The target is a DUF1127 domain-containing protein from Rhodobacterales.

Target sequence: MAFATDIRAAEAGIQDRIIAAYKGLVEKFERYNVYRTTFNELNALSNRDLADLGMHRSMIKRIAIEAAYT

Starting antibody Fv, with VH and VL each numbered sequentially: VH: EVQLVESGGGVVQPGGSLRLSCAASGFTFSSYAMHWVRQAPGKGLEWVSVINTDGSTIYYADSVKGRFSISRDDSKNSLYLQMNSLRTEDTALYYCAKSLRGTGPSVAALLIGMDVWGQGTTVTVSS VL: QSVLTQPPSASGTPGQRVTISCSGSSSNVRIILVNWYQQLPGTAPKLLIYSNSQRPSGVPDRFSGSKSGTSASLAISGLQSEDEADYYCAALGRGLRVVFGGGTKLTVL

Predicted complex (target, then binder):
Amino acid sequence: MAFATDIRAAEAGIQDRIIAAYKGLVEKFERYNVYRTTFNELNALSNRDLADLGMHRSMIKRIAIEAAYT
Amino acid sequence: EVQLVESGGGVVQPGGSLRLSCAASGFTFSSYAMHWVRQAPGKGLEWVSVINTDGSTIYYADSVKGRFSISRDDSKNSLYLQMNSLRTEDTALYYCAKSLRGTGPSVAALLIGMDVWGQGTTVTVSS
Amino acid sequence: QSVLTQPPSASGTPGQRVTISCSGSSSNVRIILVNWYQQLPGTAPKLLIYSNSQRPSGVPDRFSGSKSGTSASLAISGLQSEDEADYYCAALGRGLRVVFGGGTKLTVL
């Protein structure tokens, strides 16, 4: 009884660390996806389309970084 | 918990003024861009304005530009909307909303969505 | 003045898949980085989808978003009675503004 309970407690601790690491990786990929989506969407626009939105092509990278990482 | 509570709505005649407030709690207010969005009775959503984290970037919908002024006071965790020269078409439920993520001083606040909204405060402009 | 067009209504029966479109002009207004909001009767809007297709925490995976060119779509699979609501798309408009679509009233039959 006590030995089986100790094994289950250790497994729960390991499982918690694995879940935390997985959530950290998922968040990192989600932020990168926001960066790439924002960059790709804006970069595909013509200079005229960007100007209509009130942007210049030189702003795109900074905007994508700020949307994802700040 | 993250909460936004709007206040300051009321009934006013055309040409009048109102100041709306939005009290924030449960998050680091100074790290987030804040928006006002309104909804006329029986109508859809209309974005009104945004202010970024340090107040350096402010944008307005064309329908309110020159009449409305957005501001924030980070020491009071509060967002404001000063509404001047009110018109009957300004009649609506006014929501405040926070950006999904913390944003920098750029226009990214316009792109990333609004995840938490208040319950709204009603503004009625009529004679 | 919405530059984003949504059908005014949509309907489906429980368990079905329903799509709601959101479109703009390819020459004057581009749809980029689309967000979707759900508004249940008498409540504030709730963010369902951001950056075209990403779900915030707590949104079930039966809600999905996609975008192609000047058009975006919200799909709801496994339709449930609690999905009966108004749905709005939003995107960046001309001159650094947020623009909402006109909204779609979804009825669950």

All structures and outcomes described here were computed, and none was checked by experiment.

## Design 1: VL L33D/Q54K

VL L33, in CDR-L1, lay against target T37, T38 and E41 and made a backbone hydrogen bond to E41, while VL Q54, in CDR-L2, grazed target N33. The calculation strongly disfavored the two swaps, and the starting design remained the parent. No reliable pose emerged. Aspartate probably removed useful packing and put a negative charge beside E41, although the lysine may have contributed.

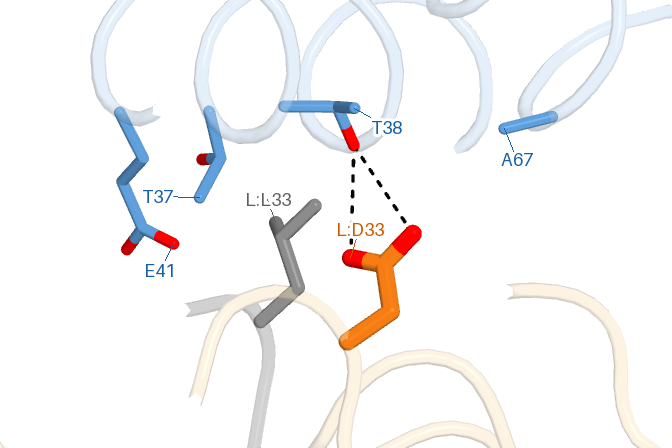
VL L33D near target T37, T38, E41 and A67, with the old side chain gray, the new one orange and target residues blue. Here and below, any dashes link polar atoms that lie close in one sampled model; the text counts only contacts that most of the models share.

## Design 2: VH G104Y, VL I32Y

VH G104, in CDR-H3, made only glancing contact with target E66 and T70, whereas VL I32, in CDR-L1, rested on target E41, L42 and L45. With both swapped for tyrosine, the modelled interface deteriorated sharply. The Fv could not be placed with confidence, suggesting that at least one site lacked room for an aromatic ring.

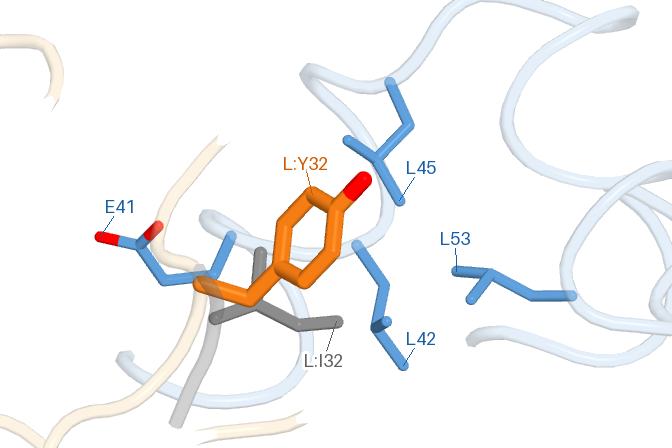
VL I32Y with target E41, L42, L45 and L53.

## Design 3: VH G104Y, VL S51Q

The same VH swap was paired with one at VL S51, a CDR-L2 residue that brushed target V34 and T37. This design was disfavored. Glutamine packed against both residues and hydrogen-bonded to target T38, but the tyrosine found no stable partner. VH P105 gained contact with target E66, while VH S106 lost both its hydrogen bonds to that residue, so replacing the glycine may have disturbed the loop.

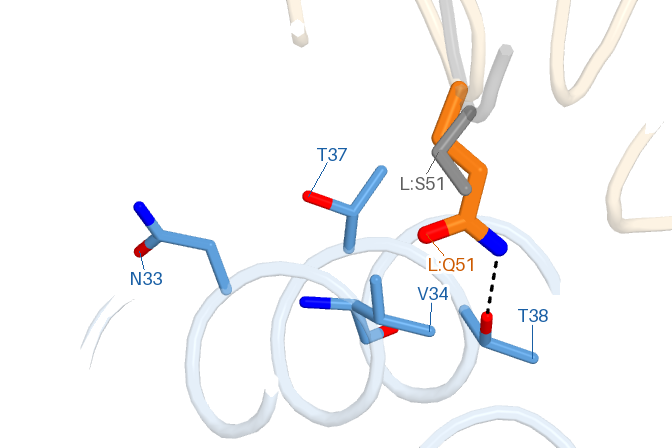
VL S51Q with target N33, V34, T37 and T38.

## Design 4: VH V107M/L111F

In CDR-H3, VH V107 sat against target I63, and VH L111 only just reached target T38 and I63. The modelled interface improved, and this design became the parent.

Methionine now met target M55, and phenylalanine packed against target T38, I63 and A67. VL Y50 gained contact with target V34, though VH A108, VL R30 and VL I32 each lost some packing. The larger nonpolar side chains probably filled this largely hydrophobic surface better, but neither swap can be credited alone.

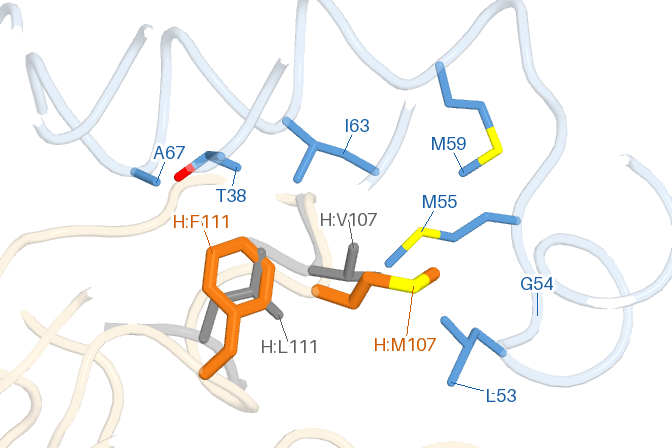
VH V107M/L111F with target T38, L53, G54, M55, M59, I63 and A67.

## Design 5: VH G104P, VL I32L

In the new parent, VH G104 skimmed target T70, and VL I32 contacted target E41 and L45. The pair of swaps was heavily disfavored. Proline added packing against target E66 and T70, but VH S106 lost its backbone hydrogen bond to E66, and leucine kept only L45. A stiffer CDR-H3 backbone, altered branching at VL 32, or both could have been responsible.

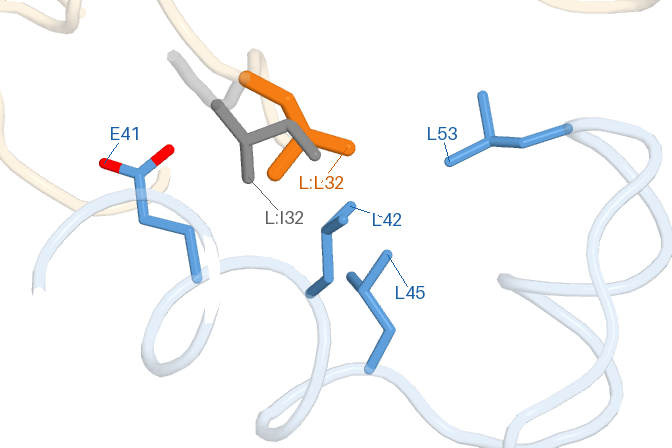
VL I32L with target E41, L42, L45 and L53.

## Design 6: VH R101V, VL L33Y

VH R101, in CDR-H3, lay against target R31 despite their like charges, and VL L33 covered target T37, T38, E41 and L42. A large deterioration followed the swaps, leaving no trustworthy pose. Any relief of charge repulsion was apparently outweighed, perhaps because tyrosine fitted the leucine's site poorly or because the arginine's packing mattered.

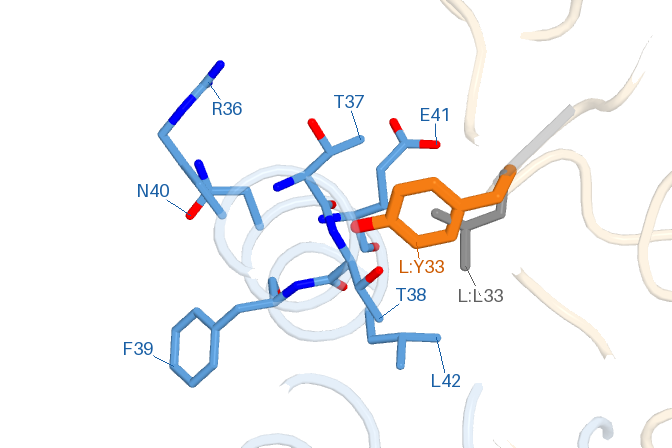
VL L33Y laid onto the parent's pose, with target residues R36 to L42.

## Design 7: VH I112Y, VL L96K

VH I112, in CDR-H3, touched target A67, and VL L96, in CDR-L3, touched target L53. The calculation favored the parent over this design. Tyrosine kept A67, reached target V34 and hydrogen-bonded to T38, while lysine moved to target G54. VH F111 shifted from A67 to target L42 and M55, a backbone bond to target T70 passed from VH G102 to G104, and VH S106 lost its backbone bond to target E66. This rearrangement may have cost more than the new contacts supplied.

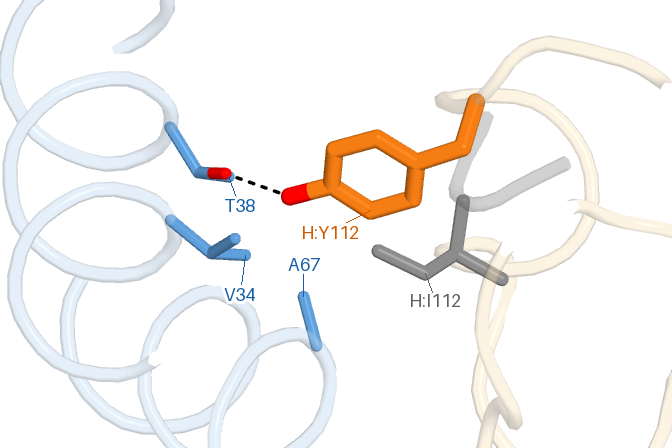
VH I112Y with target V34, T38 and A67.

## Design 8: VH F111N, VL R94Q

VH F111 bridged target T38, I63 and A67, and VL R94, in CDR-L3, formed a salt bridge with target D52. Swapping both for amide side chains made the modelled interface much worse. Asparagine held no lasting contact, and glutamine merely grazed target D52 and L53. The loss of nonpolar packing and of a charge pair offered a likely explanation, though their shares could not be separated.

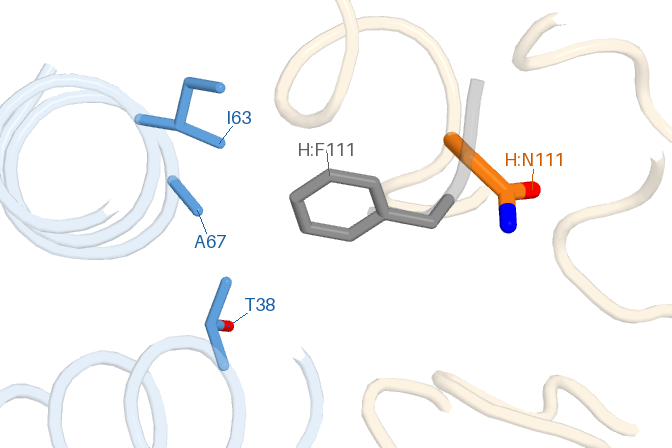
VH F111N with target T38, I63 and A67.

## Design 9: VL N52H/G93F

VL N52, in CDR-L2, hydrogen-bonded to target E41, and VL G93, in CDR-L3, lightly touched target L53. The design was strongly disfavored. Yet histidine retained the bond and added packing against E41, while phenylalanine stayed in marginal contact with L53. The contacts did not explain this result.

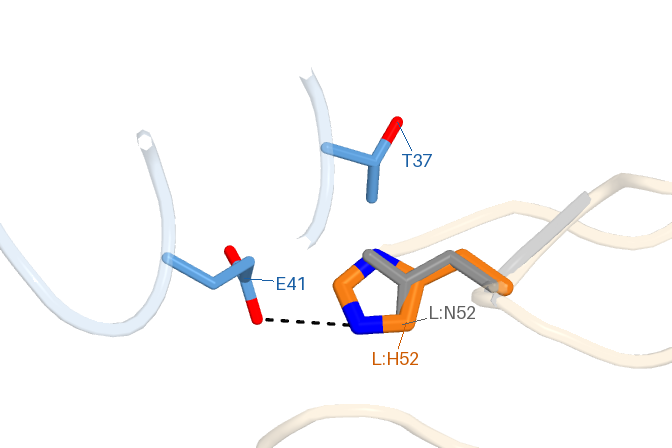
VL N52H with target T37 and E41.

## Design 10: VH G104Y/I112M

VH G104 lay at the edge of target T70, and VH I112 rested on target A67. The modelled interface deteriorated with these swaps. Methionine added target V34 and tyrosine brushed target E66, but VH R101 lost its packing against target R31, and VH S106 its backbone bond to E66. That bond had now vanished in every reliably posed design lacking G104, suggesting that glycine supported the loop shape needed to form it.

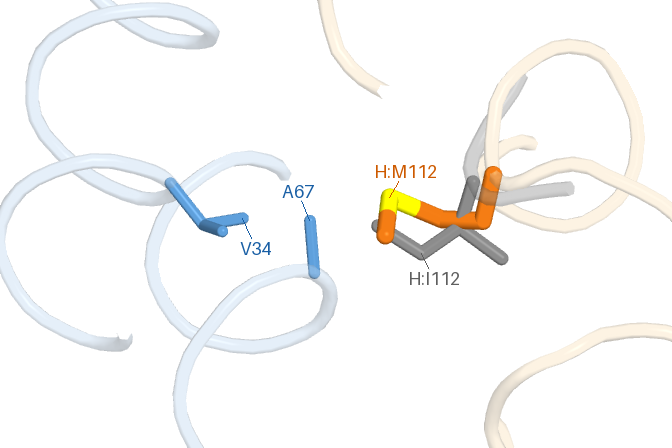
VH I112M with target V34 and A67.

## Design 11: VH S106N, VL S51T

VH S106, in CDR-H3, held target E66 through packing and through side-chain and backbone hydrogen bonds, while VL S51 scarcely reached target V34 and T37. The calculation favored this design, which became the parent and carried VH V107M/L111F forward.

Asparagine preserved the E66 interactions and added packing and a hydrogen bond with target R62. Threonine settled against V34 and T37, and VH A108 regained contact with E66. An amide can both donate and accept hydrogen bonds, which plausibly suited the glutamate and arginine, while threonine's extra methyl group may have closed a small gap. Either swap or both could account for the gain.

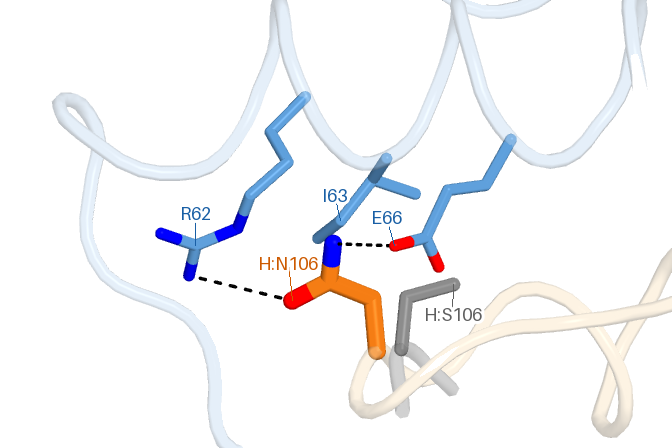
VH S106N with target R62, I63 and E66.

## Design 12: VH G102A, VL L33M

VH G102, in CDR-H3, made a backbone hydrogen bond to target T70, and VL L33 still spanned target T37, T38, E41 and L42. Both swaps were chemically modest, but the modelled interface deteriorated greatly. Alanine kept the bond, and methionine lost only T37. So small a change hardly explained the outcome; leucine's branched shape or glycine's backbone freedom may have mattered.

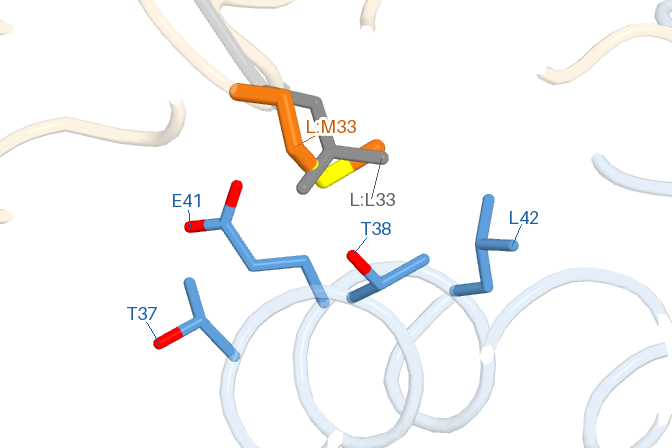
VL L33M with target T37, T38, E41 and L42.

## Design 13: VL L33S/T51S

Serine replaced both VL L33, which packed along target T37, T38, E41 and L42, and VL T51, which packed against target V34 and T37. The calculation preferred the parent by a wide margin and gave no dependable pose. Because earlier parents had docked with serine at VL 51, removal of the leucine was the likelier cause.

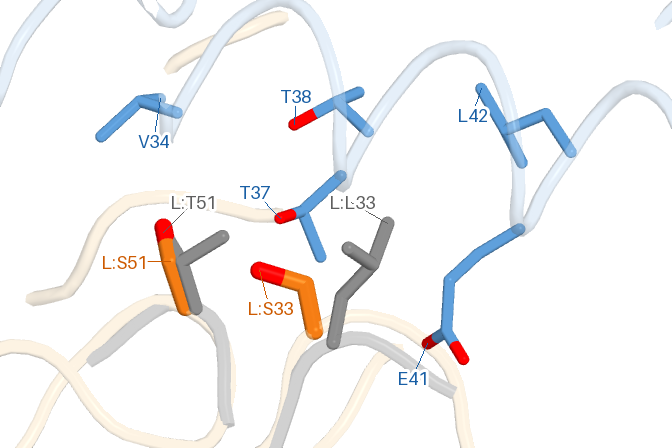
VL L33S/T51S laid onto the parent's pose, with target V34, T37, T38, E41 and L42.

## Design 14: VL R30L/L33Y

In CDR-L1, VL R30 leaned on target L45, and VL L33 occupied its site around target T38 and E41. This combination was strongly disfavored, and no convincing complex formed in the model. Charged, small, flexible and aromatic replacements for L33 had all accompanied large losses. That pattern pointed to a need for leucine's particular shape, although every such design carried a second swap.

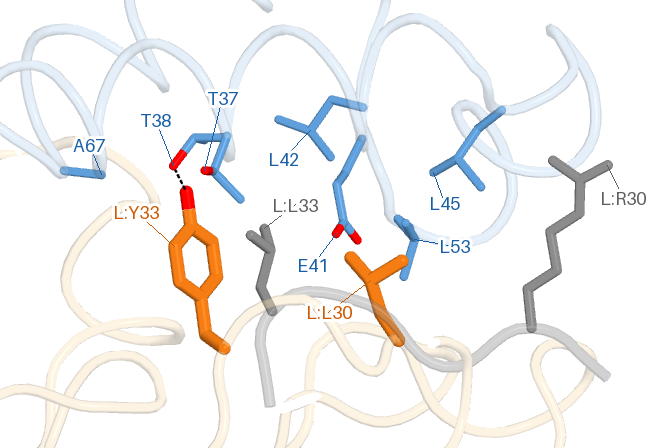
VL R30L/L33Y with target T37, T38, E41, L42, L45, L53 and A67.

## Design 15: VH R101K/N106K

In this parent, VH R101 packed against target R31 and T70 and hydrogen-bonded to the backbone of target A68, while VH N106 linked target R62 and E66. The two lysines brought a steep decline in the modelled interface. K101 kept only its unfavorable proximity to R31, K106 had no consistent contact, and VL L33 lost target T37. Lysine probably could not reproduce the hydrogen-bond geometry of either original side chain.

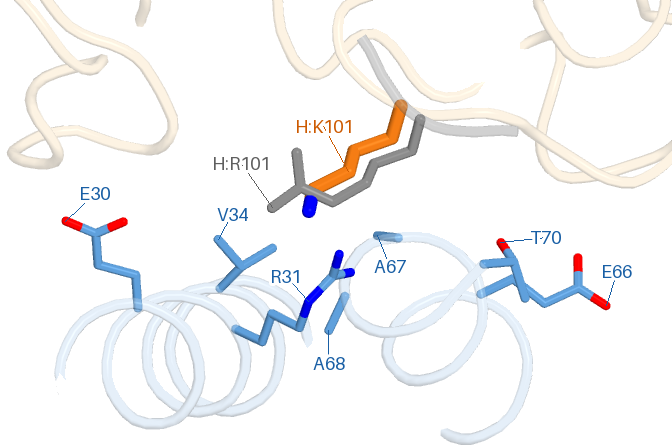
VH R101K with target E30, R31, V34, E66, A67, A68 and T70.

## Design 16: VH R101V/I112M

These swaps replaced VH R101, which engaged target R31, A68 and T70, and VH I112, which sat on target A67. The design was heavily disfavored, and the parent was retained. Valine only grazed target E66, A67 and T70. Methionine gained target V34 as VL T51 lost it, and VL Y50 formed a hydrogen bond to target R31. The arginine's contacts seemed worth more than removing its charge, and methionine may simply have competed with T51.

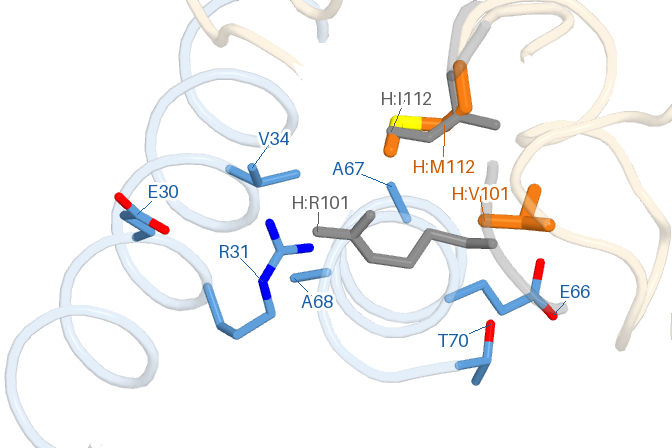
VH R101V/I112M with target E30, R31, V34, E66, A67, A68 and T70.

## The resulting Fv and the target's preferences

Design 11, carrying VH S106N/V107M/L111F and VL S51T, was the best overall. The calculation favored it over the starting design, and its interface was predicted with moderate confidence.

Final sequence: VH: EVQLVESGGGVVQPGGSLRLSCAASGFTFSSYAMHWVRQAPGKGLEWVSVINTDGSTIYYADSVKGRFSISRDDSKNSLYLQMNSLRTEDTALYYCAKSLRGTGPNMAALFIGMDVWGQGTTVTVSS VL: QSVLTQPPSASGTPGQRVTISCSGSSSNVRIILVNWYQQLPGTAPKLLIYTNSQRPSGVPDRFSGSKSGTSASLAISGLQSEDEADYYCAALGRGLRVVFGGGTKLTVL

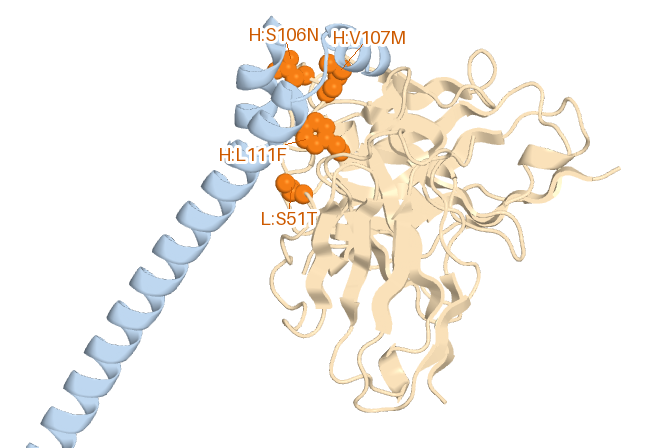
The whole final complex, with the target pale blue, the Fv pale orange and side chains that differ from the start shown as orange spheres.

Because swaps were always paired, preferences at single positions remain inferences. In CDR-H3, the predictions favored large nonpolar side chains at VH 107 and 111, with methionine against target G54, M55 and M59 and phenylalanine against target T38, I63 and A67. They also favored an amide at VH 106 joining target R62 and E66, arginine at VH 101 reaching target A68 and T70, isoleucine at VH 112, and glycines at VH 102 and 104.

On VL, the predictions favored branched aliphatic residues, I32 and L33, along the target surface from T37 to L45, with a compact threonine at 51 beside target V34 and T37. The favored design also kept polar partners for the target's acids: VL N52 and K67 for E41, and VL R94 and the G95 backbone for D52.

The calculations argued against replacing VL L33 or I32, enlarging or stiffening VH G102 and G104, and trading nonpolar packing for polar side chains. They favored added contact when the existing hydrogen bonds, especially those to target E66, stayed in place.